# Fitting a nanobody to an Xcc1710-like domain

The surface this nanobody covers, on an Xcc1710-like domain-containing protein from a Gammaproteobacteria bacterium, consists of a helical stretch, neighboring strands and the N-terminal loop. Hydrophobic side chains lie there among charged ones. None of these binders has been made or tested, and all structures and outcomes are computed.

Target: MKFTLESSSRVNLIRAYSAAEVRVGEQSVRRSCIVTADALITDWEPLSFAEFSAAHLEPLLALQPELVLLGTGPTQRFPSAALRSAFTARGVGLEAMDLGAACRTFNILVQEERRVAAALFFI

Starting nanobody: EVQLVESGGGLVQAGGSLRLFCAASGFTVSDSTNAWLRQAPGKRREWVALITDTGFRFYAKSVKDRFTISRDNAKNTVSLQMNSLKPEDTAIYFCAKFYEENGEFLESWGQGTQVTVSS

Numbering is sequential along each chain and follows no antibody scheme. Every replacement is in the nanobody, and each trial is compared with the template, the best design so far.

## Gly103Trp

What happens when Gly103Trp puts the largest side chain into CDR3? The variant underperforms in silico and is dropped. Glycine only grazes target Arg15, Ala16 and Tyr17, and with tryptophan no reliable binding pose emerges. The loop may need glycine's small size or flexibility.

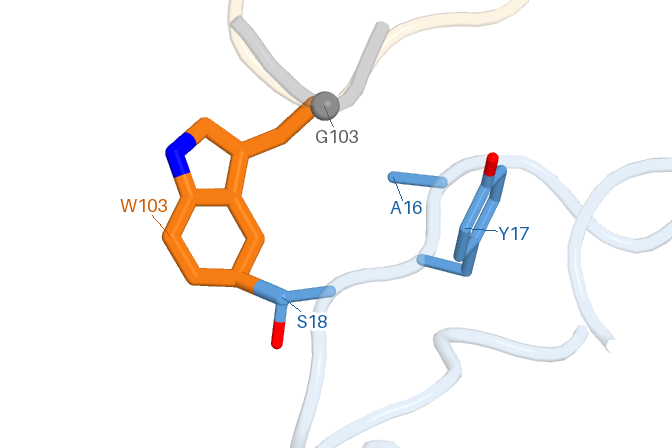
Gly103Trp beside target Ala16, Tyr17 and Ser18, with the old residue gray, the new one orange and the target blue. The close-ups each come from a single predicted structure, whose polar contacts are dashed; the text counts only contacts that most of the models share.

## Thr33Phe, Asp53Trp and Glu107Met

How do three hydrophobic replacements, Thr33Phe, Asp53Trp and Glu107Met, fare together? The calculation strongly disfavors them, and the template stays. In it, Thr33 hydrogen-bonds to target Arg104, Asp53 sits near the like-charged target Asp98, and Glu107 brushes the target's N-terminus. The variant cannot be placed with confidence, so crowding is only a guess.

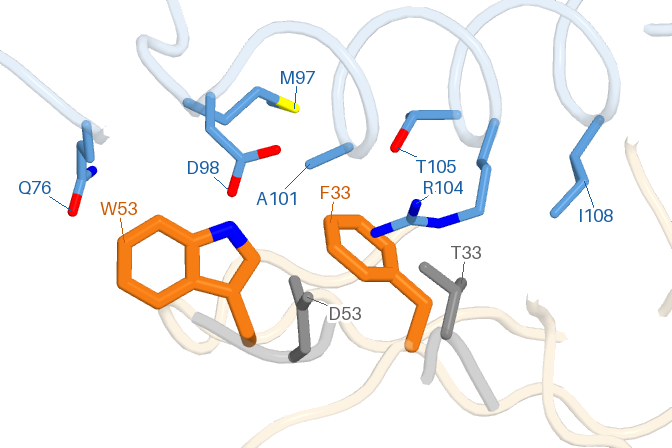
Asp53Trp and Thr33Phe near target Asp98, Arg104, Thr105 and Ile108.

## Phe56Asn and Glu107Trp

What if Phe56Asn removes a ring from CDR2 while Glu107Trp adds one to CDR3? The pair is predicted to be harmful and is set aside. Phe56 rests against target Glu95 and Met97, packing that asparagine probably cannot match. With the new pose uncertain, neither replacement can be singled out.

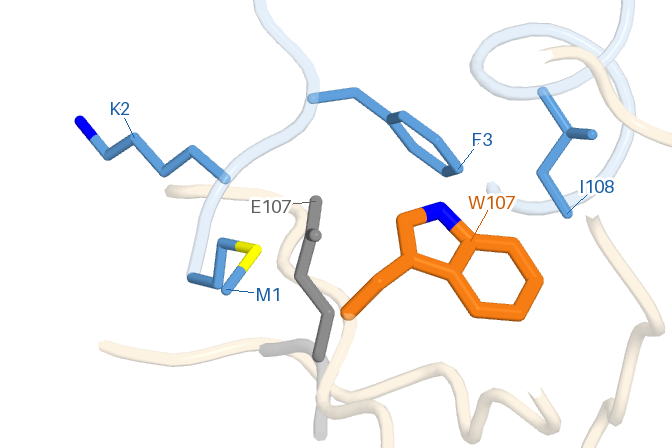
Glu107Trp, with the variant laid onto the template's pose, near target Met1, Lys2 and Phe3.

## Glu100Ala and Phe105Leu

What comes of shrinking two CDR3 side chains with Glu100Ala and Phe105Leu? This variant far outperforms the template in silico and takes its place. Ala100 gives up a hydrogen bond to target Tyr17 and a salt bridge with target Arg104, but still packs against the tyrosine.

Phe105 spreads across target Ile14 through Tyr17, Cys103 and Arg104. Leu105 keeps the last three and forms a backbone-to-backbone hydrogen bond with target Arg15, while framework Trp109 leaves target Phe3. Smaller side chains may let the loop settle against the target strand, though the credit belongs to the pair.

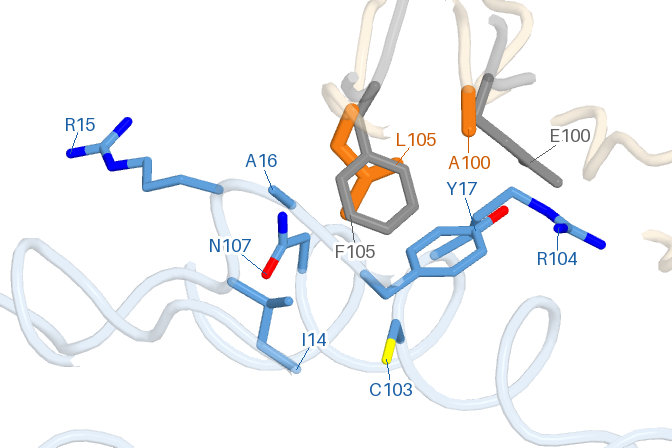
Phe105Leu and Glu100Ala beside target Arg15, Tyr17, Cys103 and Arg104.

## Phe98Tyr

Does the single hydroxyl of Phe98Tyr matter in CDR3? It is disfavored by the calculation, so phenylalanine stays. Both rings lie against target Arg104 and Ile108, and tyrosine adds a backbone hydrogen bond with that arginine. Other nanobody residues gain contacts with target Lys2 and Arg104, while Leu105 loses target Cys103. These contacts do not readily explain the decline.

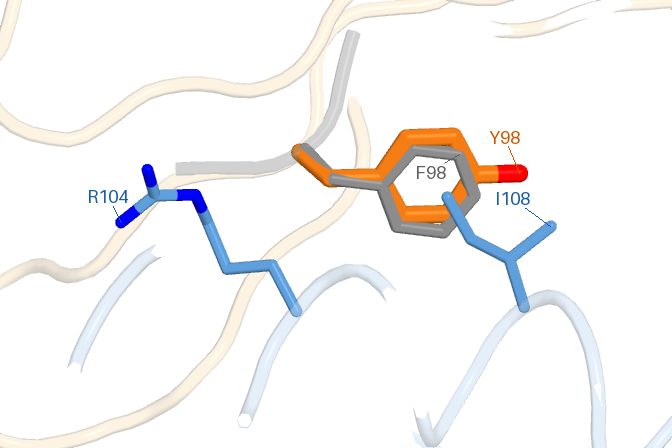
Phe98Tyr next to target Arg104 and Ile108.

## Val29Ser, Thr54Ser and Phe56Trp

What follows when Val29Ser and Thr54Ser accompany the ring enlargement Phe56Trp? The set is predicted to be helpful, and all three are carried forward. Neither serine holds a steady target contact. Trp56 retains the packing against target Glu95 and Met97, reaches target Leu69 and hydrogen-bonds to the glutamate. Nanobody Thr33, Ala35 and Phe98 also gain contacts along the target helix. The indole's broader face and NH donor plausibly suit this mixed patch, but no trial isolates them.

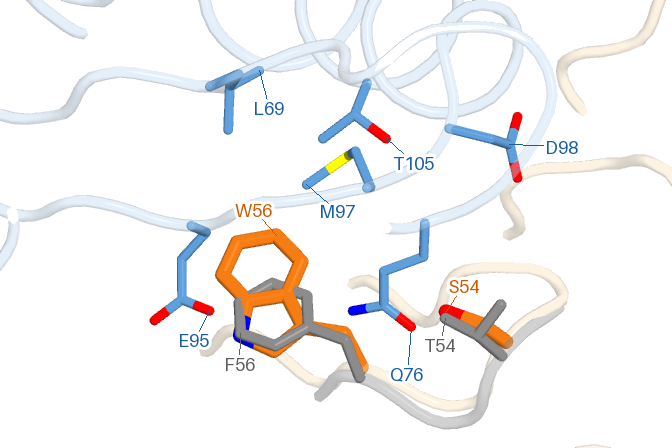
Phe56Trp and Thr54Ser near target Leu69, Glu95, Met97 and Asp98.

## Ala35Leu, Leu50His and Phe58Arg

How does the helix-facing surface respond to Ala35Leu, Leu50His and Phe58Arg? It underperforms badly in silico, leaving the template unchanged. Position 35 still meets target Ile108, but His50 loses target Thr105 and Ile108, and Arg58 loses target Leu67 and Arg114, each keeping only target Leu109. Polar side chains seem poorly matched to this largely hydrophobic patch.

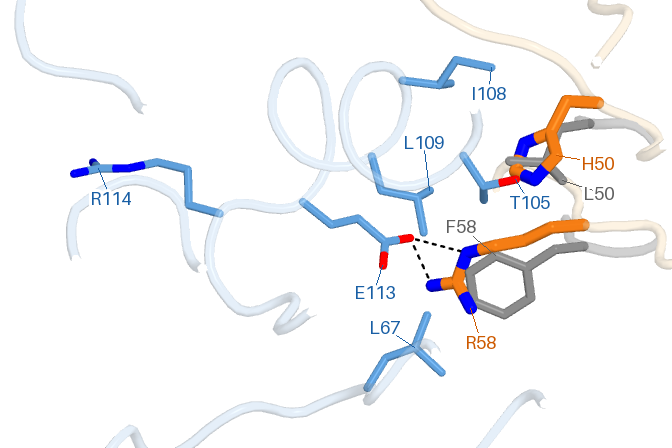
Leu50His and Phe58Arg near target Leu67, Ile108, Leu109 and Arg114.

## Ala35Val and Leu105Lys

What about a branched side chain from Ala35Val together with a charge from Leu105Lys? They are predicted to be very harmful, and neither is kept. Ala35 contacts target Ile108, and Leu105 nestles among target Tyr17, Cys103 and Arg104. The variant has no dependable pose, though burying lysine beside arginine would plausibly be costly.

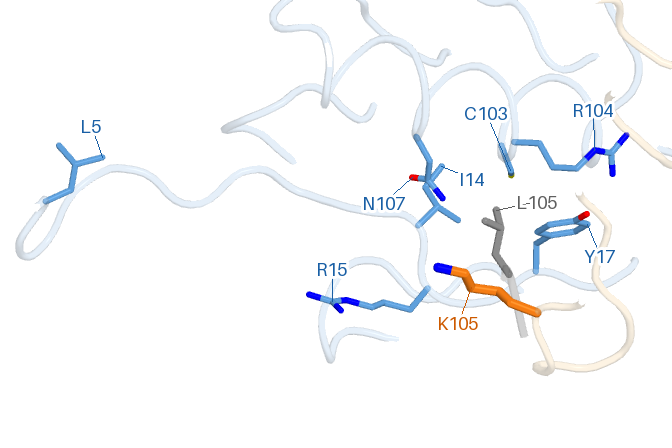
Leu105Lys among target Ile14, Tyr17, Cys103 and Arg104.

## Thr33Tyr

What does Thr33Tyr do by moving a CDR1 hydroxyl onto a ring? The calculation heavily disfavors it, and threonine remains. Thr33 hydrogen-bonds to target Thr105 and touches target Ile108, whereas the tyrosine variant yields no trustworthy pose. Space here is probably tight, which would also fit the trial containing Thr33Phe.

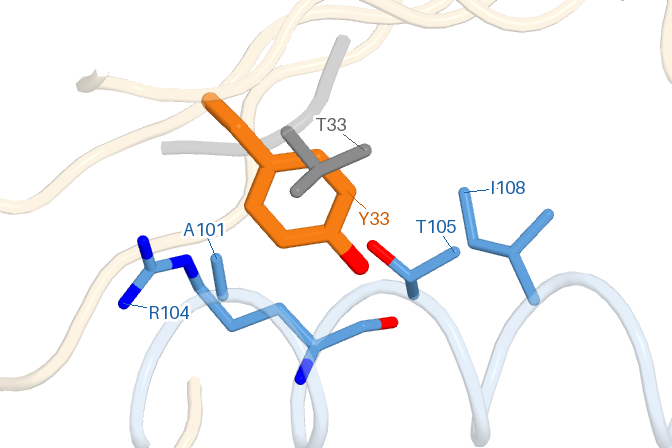
Thr33Tyr facing target Ala101, Arg104, Thr105 and Ile108.

## Asp53Asn, Tyr99Trp and Glu107Asp

How do Asp53Asn, Tyr99Trp and Glu107Asp add up? Together they fall far below the template in silico and are discarded. Asn53 exchanges a salt bridge with target Arg104 for hydrogen bonds to target Asp98 and Arg104. Position 99 still only skims that arginine. Asp107 engages target Phe3, Thr4 and Leu5, in a loop that glutamate merely brushed. However, nanobody Thr33 and Ala35 lose target Ile108, and Thr33 switches its hydrogen bond from target Thr105 to Arg104, suggesting a poorer fit on the helix.

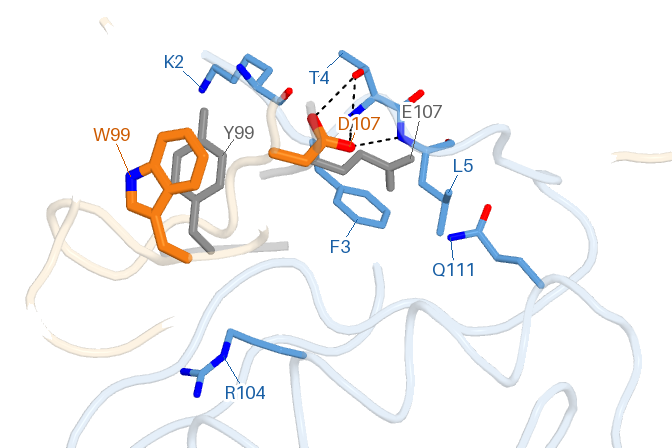
Glu107Asp and Tyr99Trp near target Phe3, Thr4, Leu5 and Arg104.

## Leu50Met

Does Leu50Met, one hydrophobic CDR2 residue for another, make a difference? It is predicted to be very harmful, so leucine stays. Methionine keeps target Ile108 and Leu109 but loses target Thr105, and nanobody Ala35 and Phe98 also shed helix contacts. Leucine's branched shape probably matters as well as its hydrophobicity.

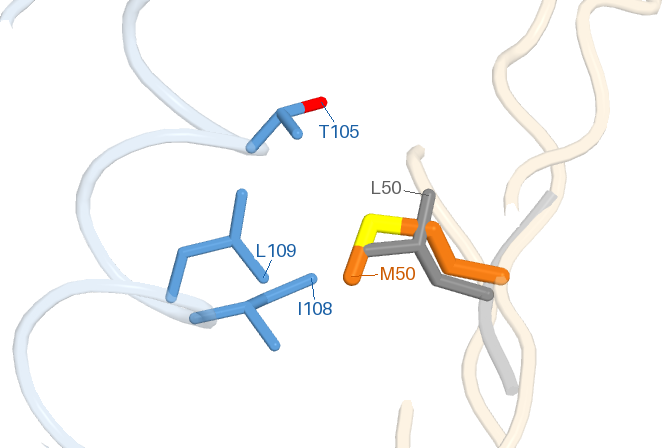
Leu50Met against target Thr105, Ile108 and Leu109.

## Asp53Asn

What does Asp53Asn do on its own? It is favored by the calculation and enters the template. Aspartate in this CDR2 position attracts target Arg104 but lies close to the negative target Asp98, whereas neutral asparagine hydrogen-bonds to both. Relief of that repulsion appears to outweigh the lost salt bridge and some lost packing by nanobody Ala35 and Phe98. The earlier triple's decline therefore points to Tyr99Trp, Glu107Asp or the combination.

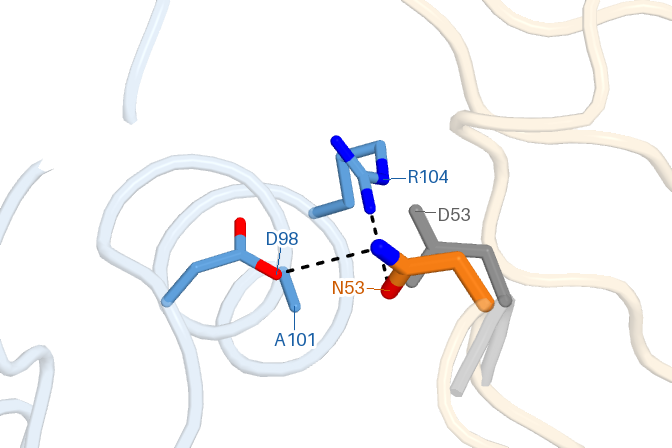
Asp53Asn beside target Asp98, Ala101 and Arg104.

## Asn34Leu, Asn102Gly and Leu106Tyr

What happens when Asn34Leu, Asn102Gly and Leu106Tyr alter positions without lasting target contacts? The variant underperforms in silico and is not retained. Only Tyr106 reaches the target, at Lys2 and Thr4, while neighboring Leu105 trades packing against target Cys103 for target Arg15. CDR3 may shift, but the cause is unresolved.

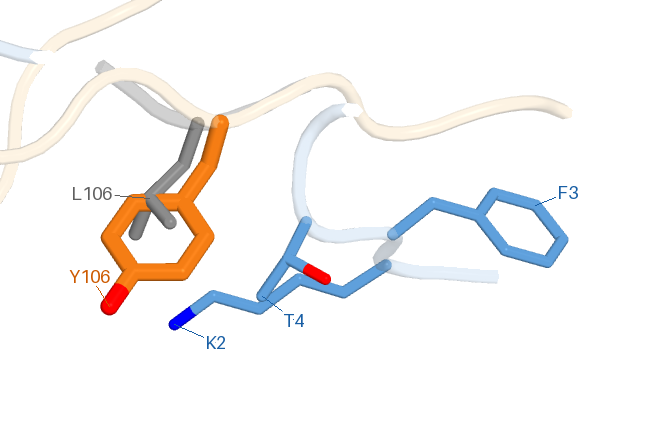
Leu106Tyr near target Lys2, Phe3 and Thr4.

## Asn34Asp and Leu105Ile

How does Asn34Asp fare alongside the isomer swap Leu105Ile? The pair outperforms the template in silico, and both are adopted. Position 34, in CDR1, still makes no steady target contact. Ile105 preserves leucine's contacts, including the backbone hydrogen bond, and adds packing against target Ile14 and Arg15, while Leu50 loses target Ile108. Isoleucine may fill its site better, although Asp34 could contribute indirectly.

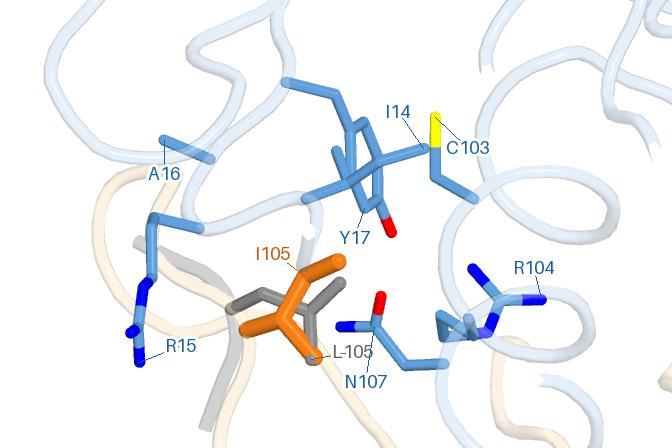
Leu105Ile among target Ile14, Arg15, Tyr17, Cys103 and Arg104.

## Ser32Tyr and Tyr99Ala

What if Ser32Tyr gives CDR1 a tyrosine and Tyr99Ala takes one from CDR3? The calculation strongly disfavors the exchange, and the template holds. Both original residues lightly touch target Arg104, as does Ala99. Tyr32 gains a backbone hydrogen bond with it, but Asn53 loses target Asp98, Phe58 loses target Arg114, and Ile105 stops packing against target Arg15. Such scattered losses suggest that the nanobody sits differently.

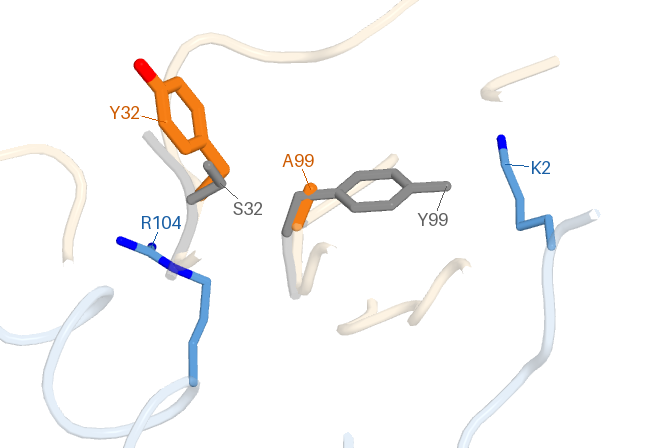
Ser32Tyr and Tyr99Ala near target Lys2 and Arg104.

## Asn53Arg and Glu104Thr

What is the effect of making the nanobody more positive through Asn53Arg and Glu104Thr? It is predicted to be harmful, and neither is kept. Arg53 forms a salt bridge with target Asp98 in place of hydrogen bonds to target Asp98 and Arg104. In CDR3, Thr104 forfeits the salt bridge with target Arg23. Either loss could be responsible.

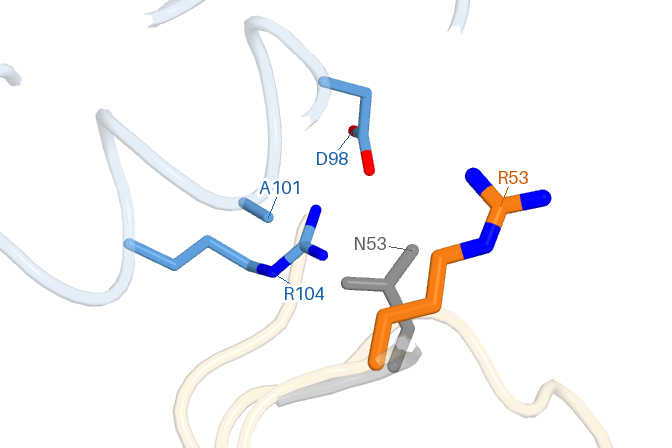
Asn53Arg beside target Asp98, Ala101 and Arg104.

## The design with Val29Ser, Asn34Asp, Asp53Asn, Thr54Ser, Phe56Trp, Glu100Ala and Phe105Ile

The best design of the series carries these replacements and far outperforms the starting nanobody in silico.

Its sequence: EVQLVESGGGLVQAGGSLRLFCAASGFTSSDSTDAWLRQAPGKRREWVALITNSGWRFYAKSVKDRFTISRDNAKNTVSLQMNSLKPEDTAIYFCAKFYAENGEILESWGQGTQVTVSS

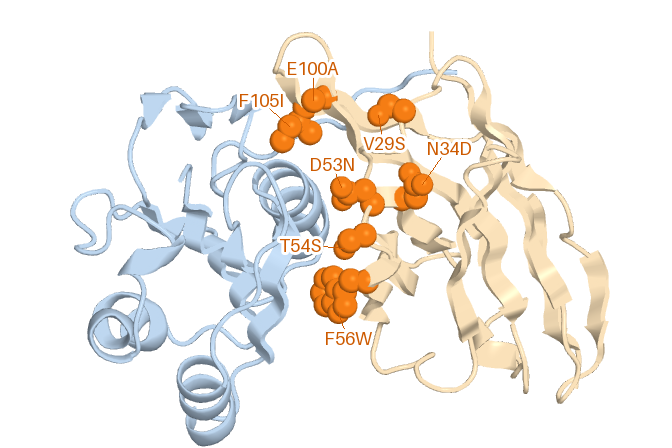
The final complex, with the target pale blue, the nanobody pale orange and side chains that differ from the start as orange spheres.

What, then, does this target want from a binder? Around its helical Thr105, Ile108 and Leu109, the predictions favor a small Thr33 and hydrophobic Trp47, Leu50, Phe58 and Phe98 on the nanobody. They also favor a broad aromatic at position 56 against target Leu69, Glu95 and Met97, and a neutral hydrogen-bonding residue at 53 between target Asp98 and Arg104.

In CDR3, the preferred designs have small Ala100 and Gly103 beside target Tyr17, a branched aliphatic residue at 105 whose backbone pairs with target Arg15, and glutamates at 101 and 104 facing target Lys2 and Arg23. The predictions argue against large rings at nanobody positions 33 and 103, methionine at 50 and tyrosine at 98. Less certainly, since these come only in combinations, they disfavor polar or charged side chains at 50, 56, 58 and 105.